The surface this nanobody covers is mostly beta strand and adjoining loop, with aromatic and aliphatic side chains lying among charged ones. It belongs to a NIF system FeS cluster assembly NifU C-terminal domain-containing protein from Spiroplasma, and the sequence here may be just one domain. All the structures and binding effects that follow are inferred by computation, and none has been observed experimentally.

Target: MNSIELLESLKELLSDLVPKDCKYFLDFKFEDNESIQFVLVTFDASVSLFVNNSNTGILNHILPILNSRISKFKKEIVIDIEVFENYGK

Starting nanobody: EVQLVESGGGLVQAGESLRLSCAASGSTSDIIVMGWYRQPPGKQREGVAAINIDSETLYAESVKGRFAISKANAKNTVYLQMNSLRPEDTAVYYCKVLMSRASYWGQGTQVTVSS

Folding the sequences together gives this model.
């Protein structure tokens, strides 16, 4: 599976897991010998949905599965979050 | 290396419109996301709008329906159309470009909206 096919698969997986009212997009960054890197762009109010210190975020759950030895991906899959800060309410 | 040049800022009255431009030059083949941030007086920089290679867009809730981001791929230029401007939109507006392995900021352009 190449990085473009992986991107589309991740988009499909996220579309099933992320609430419809949560705005974000996901794009490929680069691939090197050790990793395949993506960026997820979202707002600060939504970040905890994806990643949080209580390990209850969507990415907290799916990344360990994708990076397990059973998955057969030979490289680490990394999703960096680019956060749009919304200061004030 | 990428250089960003912002333009289009200025002083306007509430309810008026401005269009910001950000032209990217240099090694621009790996641009993934282009976007706008703003820093209001005495506040932290905040995201305004972003557009990716597939033309998917994101907007801060405070500008949704009033601002529109767009791009001209042939010019490596991103635009921010700002309609129905309010005094709280007063800020320095910064272009940001996210590349595969780096990101770059523009120098900023001042937008001032008087009541």
């Amino acid at each position: 599976m190449n990085s473009i096919e992986l991107l589309e698969s991740l988009k499909e997986l996220l579309s099933d897991l992320v609430p419809k009212d949560c705005k974000y997009f996901l794009d490929f960054k680069f691939e090197d010998n050790e990793s395949i890197q993506f960026v997820l762009v979202t707002f600060d109010a939504s970040v905890s949905l994806f990643v949080n210190n209580s390990n209850t975020g969507i990415l907290n759950h799916i990344l360990p599965i994708l990076n397990s030895r059973i998955s057969k991906f030979k490289k680490e899959i990394v999703i960096d979050i680019e956060v749009f800060e919304n200061y004030g309410k | 290396e990428v250089q960003l040049v912002e333009s289009g800022g200025g002083l306007v009255q509430a309810g008026e419109s401005l269009r910001l431009s950000c032209a990217a030059s240099g090694s621009t083949s790996d641009i993934i996301v282009m976007g706008w941030y703003r820093q209001p007086p005495g506040k932290q920089r905040e995201g305004v709008a972003a557009i990716n290679i597939d033309s998917e867009t994101l907007y801060a809730e405070s500008v949704k329906g009033r601002f529109a981001i767009s791009k001209a791929n042939a010019k490596n230029t991103v635009y921010l159309q700002m309609n129905s401007l309010r005094p709280e939109d007063t800020a320095v507006y910064y272009c940001k470009v996210l590349m595969s392995r780096a990101s770059y900021w523009g120098q900023g352009t001042q937008v001032t909206v008087s009541s």

Residues are numbered sequentially along each chain, without an antibody numbering scheme. At the start, the binder's CDR1 and CDR2 gather around target Phe25 and Asp27, CDR3 reaches target Lys29, Phe30, Val39 and Glu82, and the framework meets target Phe84 and Tyr87. Each variant is built on the running best and compared with it. Swaps are always in the binder.

The first variant combines Leu58 to Met with Tyr59 to Phe, and it ranks better. In CDR2, Met58 keeps most of leucine's contacts, including target Phe25, Val41 and Phe43, and trades target Tyr24 for Thr42 and Phe84. A flexible, unbranched side chain may suit this largely hydrophobic patch. Position 59 only grazes target Phe43 with either ring, while binder Thr57 gains a backbone hydrogen bond to target Lys23. Neither swap can take sole credit, and both carry forward.

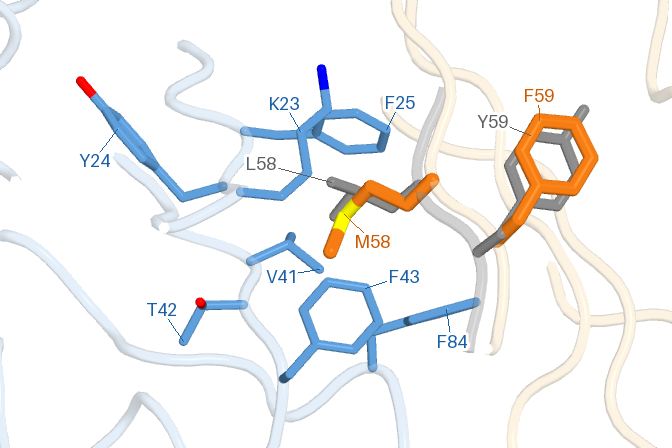
Leu58 to Met and Tyr59 to Phe near target Phe25, Val41, Phe43 and Phe84, with old side chains gray, new ones orange and target residues blue. In every panel, a dashed line is a polar contact in that particular model; the discussion ignores those that don't recur across predictions.

With Lys96 to Phe alone, predicted binding is stronger. This CDR3 position gives up a salt bridge with target Glu82 and instead rests against target Tyr87. Burying aromatic surface is plausibly worth more here than an ion pair that competes with water. Phe96 joins the running best.

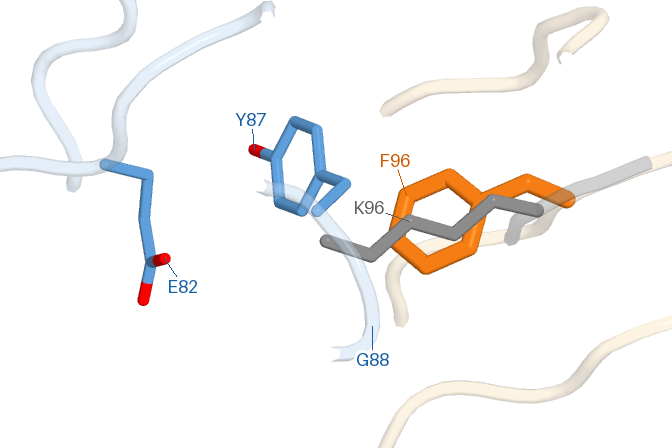
Lys96 to Phe with target Glu82, Tyr87 and Gly88.

Pairing Phe96 to Ser with Leu98 to Ile ranks worse. Ser96 touches target Phe84 instead of Tyr87, and Ile98, also in CDR3, moves from target Val39 and Tyr87 to Val41, Glu82 and Phe84. Both positions thus leave the tyrosine, a likely cost that new contacts nearby do not appear to repay.

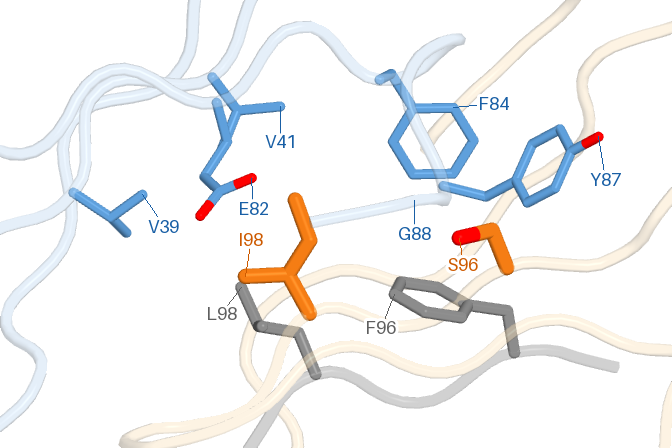
Phe96 to Ser and Leu98 to Ile with target Val39, Val41, Glu82, Phe84 and Tyr87.

Next come Ile51 to Tyr, Phe59 to Trp and Leu98 to Ile, and predicted binding is weaker. The larger rings at CDR2 positions 51 and 59 still only skim the target. Ile98 holds on to target Tyr87 but exchanges Val39 for Val41 and Glu82. Binder Arg45 gains hydrogen bonds to the backbone near the target's C terminus, and binder Thr57 loses its bond to target Lys23. No single culprit emerges.

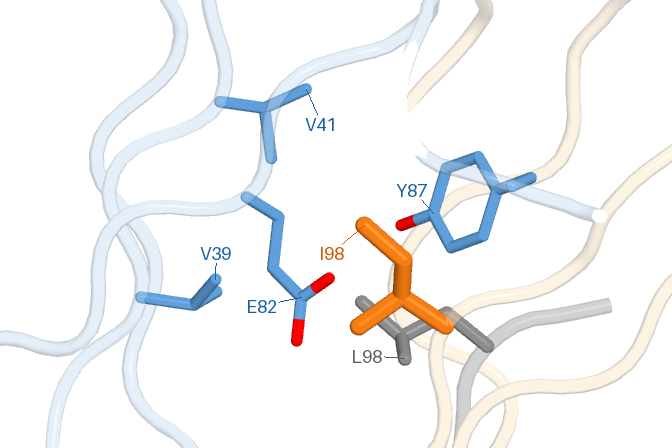
Leu98 to Ile with target Val39, Val41, Glu82 and Tyr87.

A variant with Met58 to Ile, Leu98 to Ile and Ser100 to Trp ranks far worse. Ile58 no longer reaches target Phe43, and neighboring binder residues lose their contacts with target Lys11, Lys23 and Phe25. Ile98 adds target Glu82, and Trp100 still hydrogen bonds to the backbone of target Lys29. Branching close to the backbone at 58, or bulk at 100, may disturb how the loops sit.

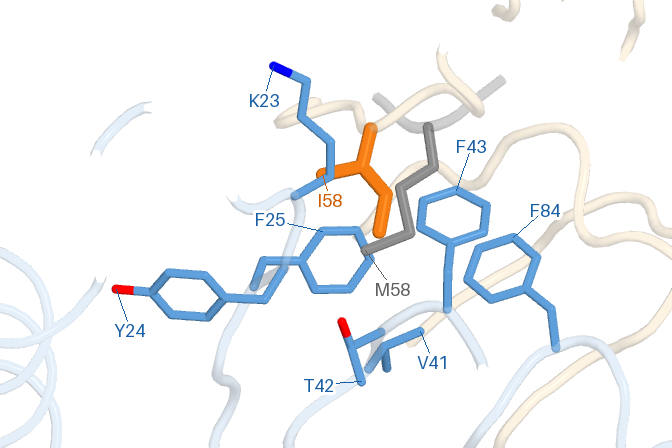
Met58 to Ile with target Lys23, Tyr24, Phe25, Val41, Phe43 and Phe84.

Thr57 to Val, on its own, leaves predicted binding about the same. This CDR2 residue bonds to target Lys23 through its backbone, which valine does equally well, so the threonine hydroxyl seems dispensable. The running best keeps Thr57.

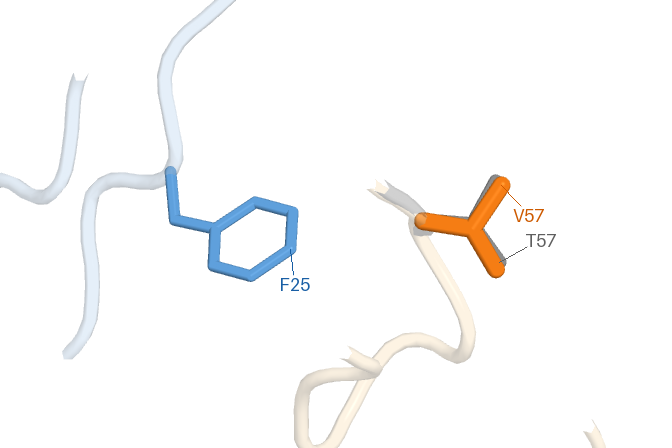
Thr57 to Val beside target Phe25.

Three conservative swaps, Ile51 to Val, Leu98 to Ile and Arg101 to Lys, together rank worse. Position 51 remains marginal, and in CDR3 Lys101 lies against target Phe30 as arginine did. The clearest change is at Ile98, which leaves target Val39 and Tyr87 for Glu82, a poor partner for a hydrocarbon. Isoleucine here keeps appearing in weaker variants, though always with other swaps.

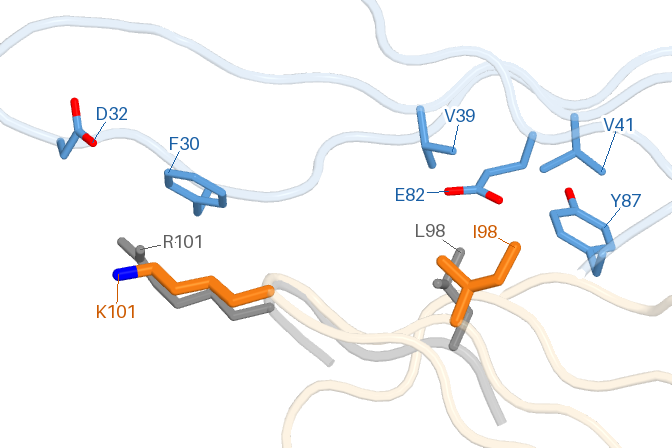
Leu98 to Ile and Arg101 to Lys with target Phe30, Val39, Glu82 and Tyr87.

For Ile51 to Met, Asn52 to Lys and Arg101 to Ile, predicted binding is far weaker. The model cannot place this binder with confidence, so there are no new contacts to read. In the running best, Asn52 sits against target Phe25 and hydrogen bonds to target Asp27. Replacing that compact CDR2 residue with a long, charged one is a possible cause, but only a guess.

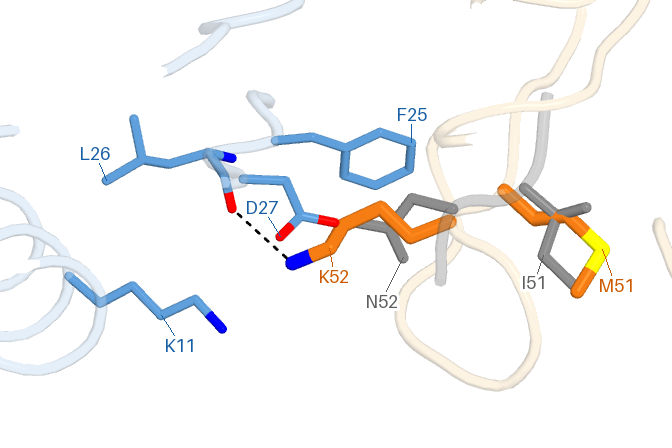
Asn52 to Lys and Ile51 to Met with target Lys11, Phe25, Leu26 and Asp27.

Phe59 to Leu together with Leu98 to Lys ranks far worse. Leu59 stays at the fringe, by target Phe43. Lys98 forms a salt bridge with target Glu82 but abandons Val39 and Tyr87. As at position 96, pairing with this glutamate looks like a poor substitute for nonpolar contact.

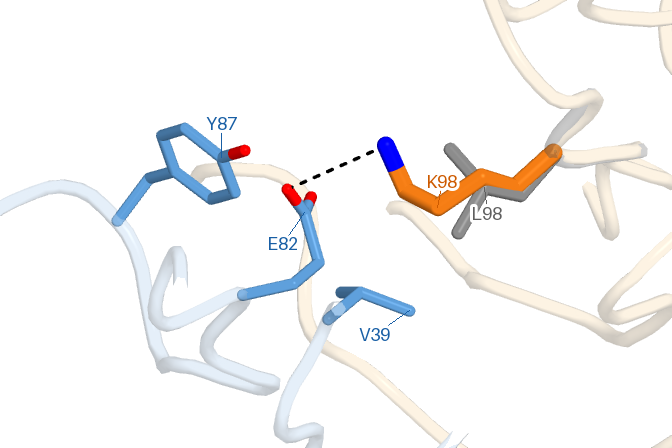
Leu98 to Lys with target Val39, Glu82 and Tyr87.

When Thr57 to Ser accompanies Ser100 to Tyr, predicted binding is far weaker. Ser57 preserves the backbone bond to target Lys23, whereas Tyr100 drops the hydrogen bond to target Lys29 and leans on target Phe30. Tryptophan at 100 kept that bond and its variant also fared very poorly, so size is a likelier common problem than the bond itself.

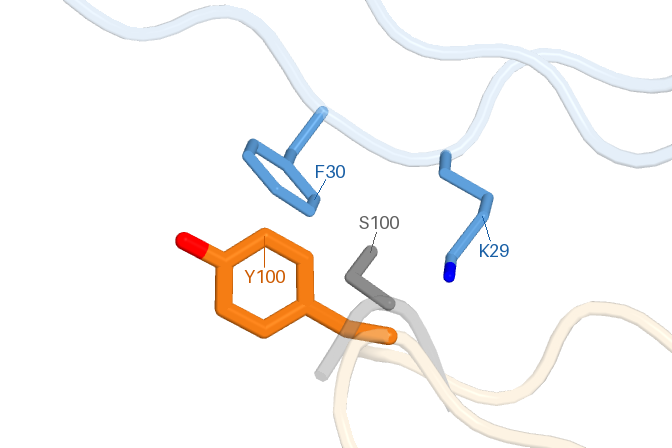
Ser100 to Tyr with target Lys29 and Phe30.

The combination of Val33 to Ile, Ala50 to Leu and Arg101 to His ranks better. Each keeps its partners: Ile33 in CDR1 meets target Phe25, Leu50 in CDR2 meets target Phe25 and Phe84, and His101 meets target Phe30. The larger aliphatic side chains may fill space around the phenylalanines more completely, although no swap is tested separately. Binder Ala60 also gains target Phe84, and binder Leu98 lets go of target Val39. All three swaps enter the running best.

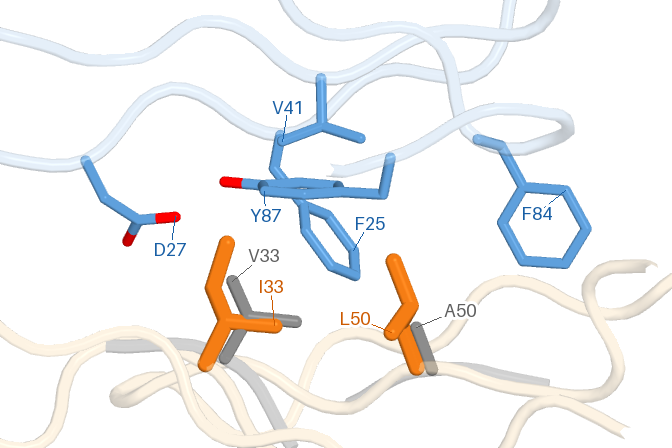
Val33 to Ile and Ala50 to Leu with target Phe25, Asp27, Val41, Phe84 and Tyr87.

Asp54 to Gly with Met58 to Leu ranks about the same. Glycine removes a CDR2 salt bridge with target Lys11, but also an unfavorable closeness to target Asp27, and the two may cancel. Leu58 covers the same target residues as methionine, which suggests that either fits, and binder Thr57 loses its backbone bond to target Lys23. Neither swap is kept.

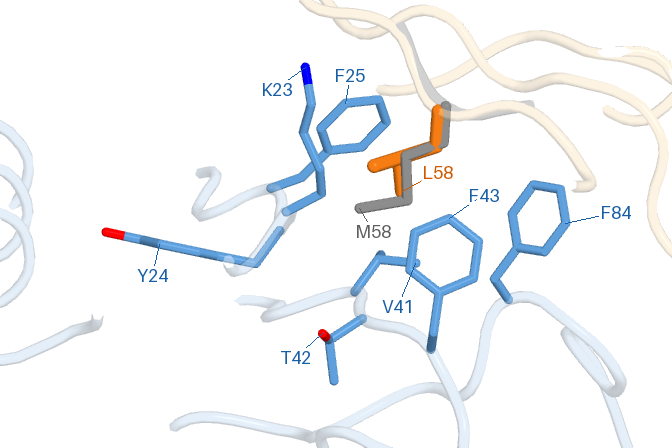
Met58 to Leu with target Lys23, Tyr24, Phe25, Val41, Phe43 and Phe84.

Predicted binding is weaker with Asn52 to Arg and Thr57 to Tyr. Arg52 makes a salt bridge with target Asp27 but brings its positive charge close to target Lys11, which binder Asp54 no longer pairs with. Tyr57 loses the backbone bond to target Lys23, and binder Leu50 comes off target Phe25. The larger residues seem to unsettle CDR2 more than the new ion pair helps.

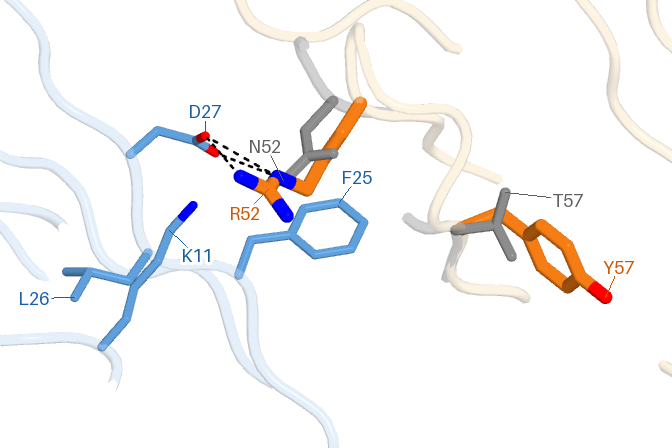
Asn52 to Arg and Thr57 to Tyr with target Lys11, Phe25, Leu26 and Asp27.

Asp54 to Glu, Thr57 to Val and Ser100 to Thr produce no real change in rank. Glu54 loses the salt bridge with target Lys11 and lies near the like-charged target Glu8, while Val57 retains its backbone bond. Thr100 trades serine's hydrogen bond for contact with target Lys29 and Phe30, consistent with room for a small residue there. The running best stands.

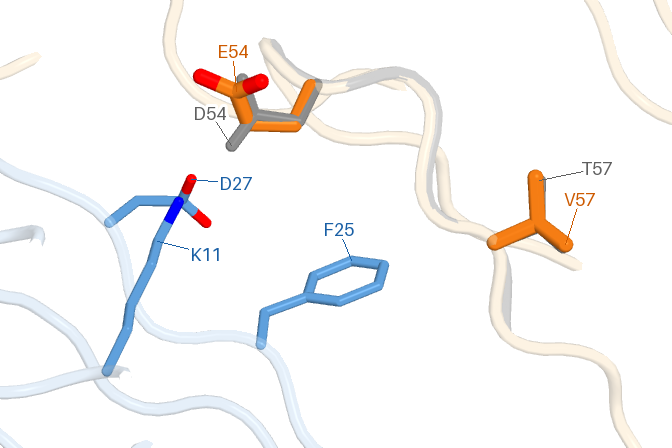
Asp54 to Glu and Thr57 to Val with target Lys11, Phe25 and Asp27.

With Ile32 to Arg and Phe96 to Gly, the design ranks far worse. In CDR1, Arg32 gains a salt bridge with target Asp27 but loses target Lys29, and binder Asn52 no longer holds the aspartate. Gly96 has no side chain to set against target Tyr87, and binder Tyr37 loses its hydrogen bond to the backbone of target Phe84. Two parts of the interface probably suffer at once.

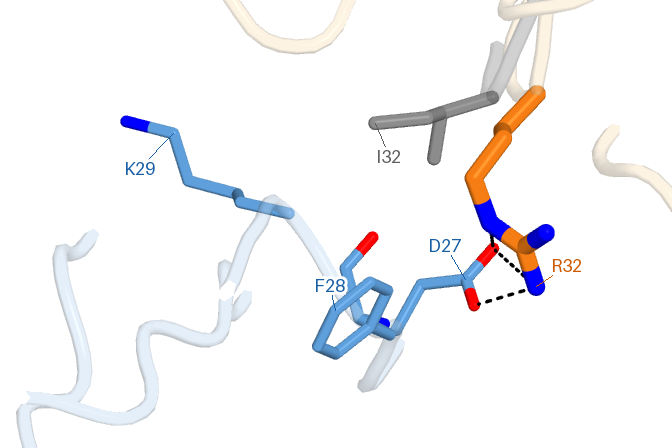
Ile32 to Arg with target Asp27, Phe28 and Lys29.

Asn52 to His with Thr57 to Trp gives weaker predicted binding. Both new residues preserve the old contacts, His52 with target Phe25 and Asp27, and Trp57 with target Lys23. Nearby, binder Ile32 loses target Lys29, Asp54 loses target Lys11, and Glu56 gains a salt bridge with target Lys23. Added bulk may shift the loop, but the contacts do not clearly explain the result.

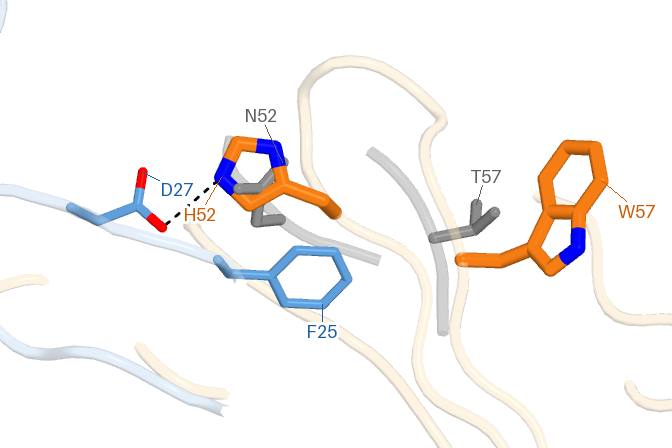
Asn52 to His and Thr57 to Trp with target Phe25 and Asp27.

The best design overall carries Val33 to Ile, Ala50 to Leu, Leu58 to Met, Tyr59 to Phe, Lys96 to Phe and Arg101 to His. It ranks far better than the start, and its interface is predicted with confidence.

Final nanobody: EVQLVESGGGLVQAGESLRLSCAASGSTSDIIIMGWYRQPPGKQREGVALINIDSETMFAESVKGRFAISKANAKNTVYLQMNSLRPEDTAVYYCFVLMSHASYWGQGTQVTVSS

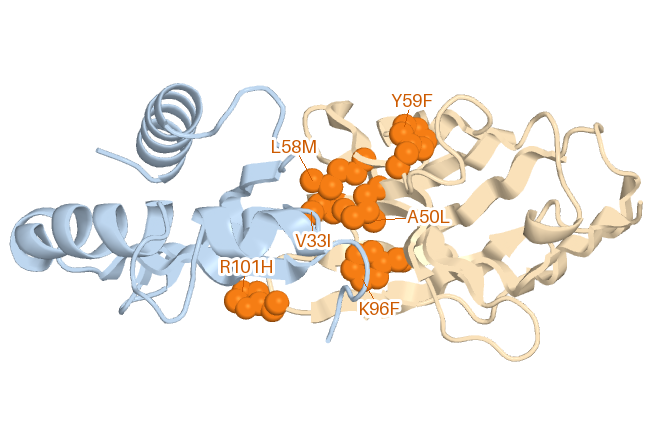
The whole final complex, with the target pale blue, the binder pale orange and side chains that differ from the start as orange spheres.

For this target, the predictions favor nonpolar cover over the exposed aromatic rings. On the binder, that means Ile33 and Leu50 at target Phe25, Met or Leu at 58 across the patch running from target Phe25 to Phe43 and Phe84, and Phe96 and Leu98 against target Tyr87. Phe96 has the most direct support, since it improves the ranking by itself. Around these, the predictions favor keeping binder Ile32 and the compact Asn52 by target Asp27, with a small Ser or Thr at 100 by target Lys29 and His101 on target Phe30. Binder position 54 looks tolerant, and 57 accepts Thr or Val.

The changes to avoid mostly come from combined swaps, so these lessons are less certain. The predictions disfavor large rings at binder positions 57 and 100, bigger residues at 52, tiny ones at 96, and isoleucine at 58 or 98. They also disfavor giving up a snug fit to place Lys or Arg opposite target Asp27 or Glu82, even when the salt bridge forms.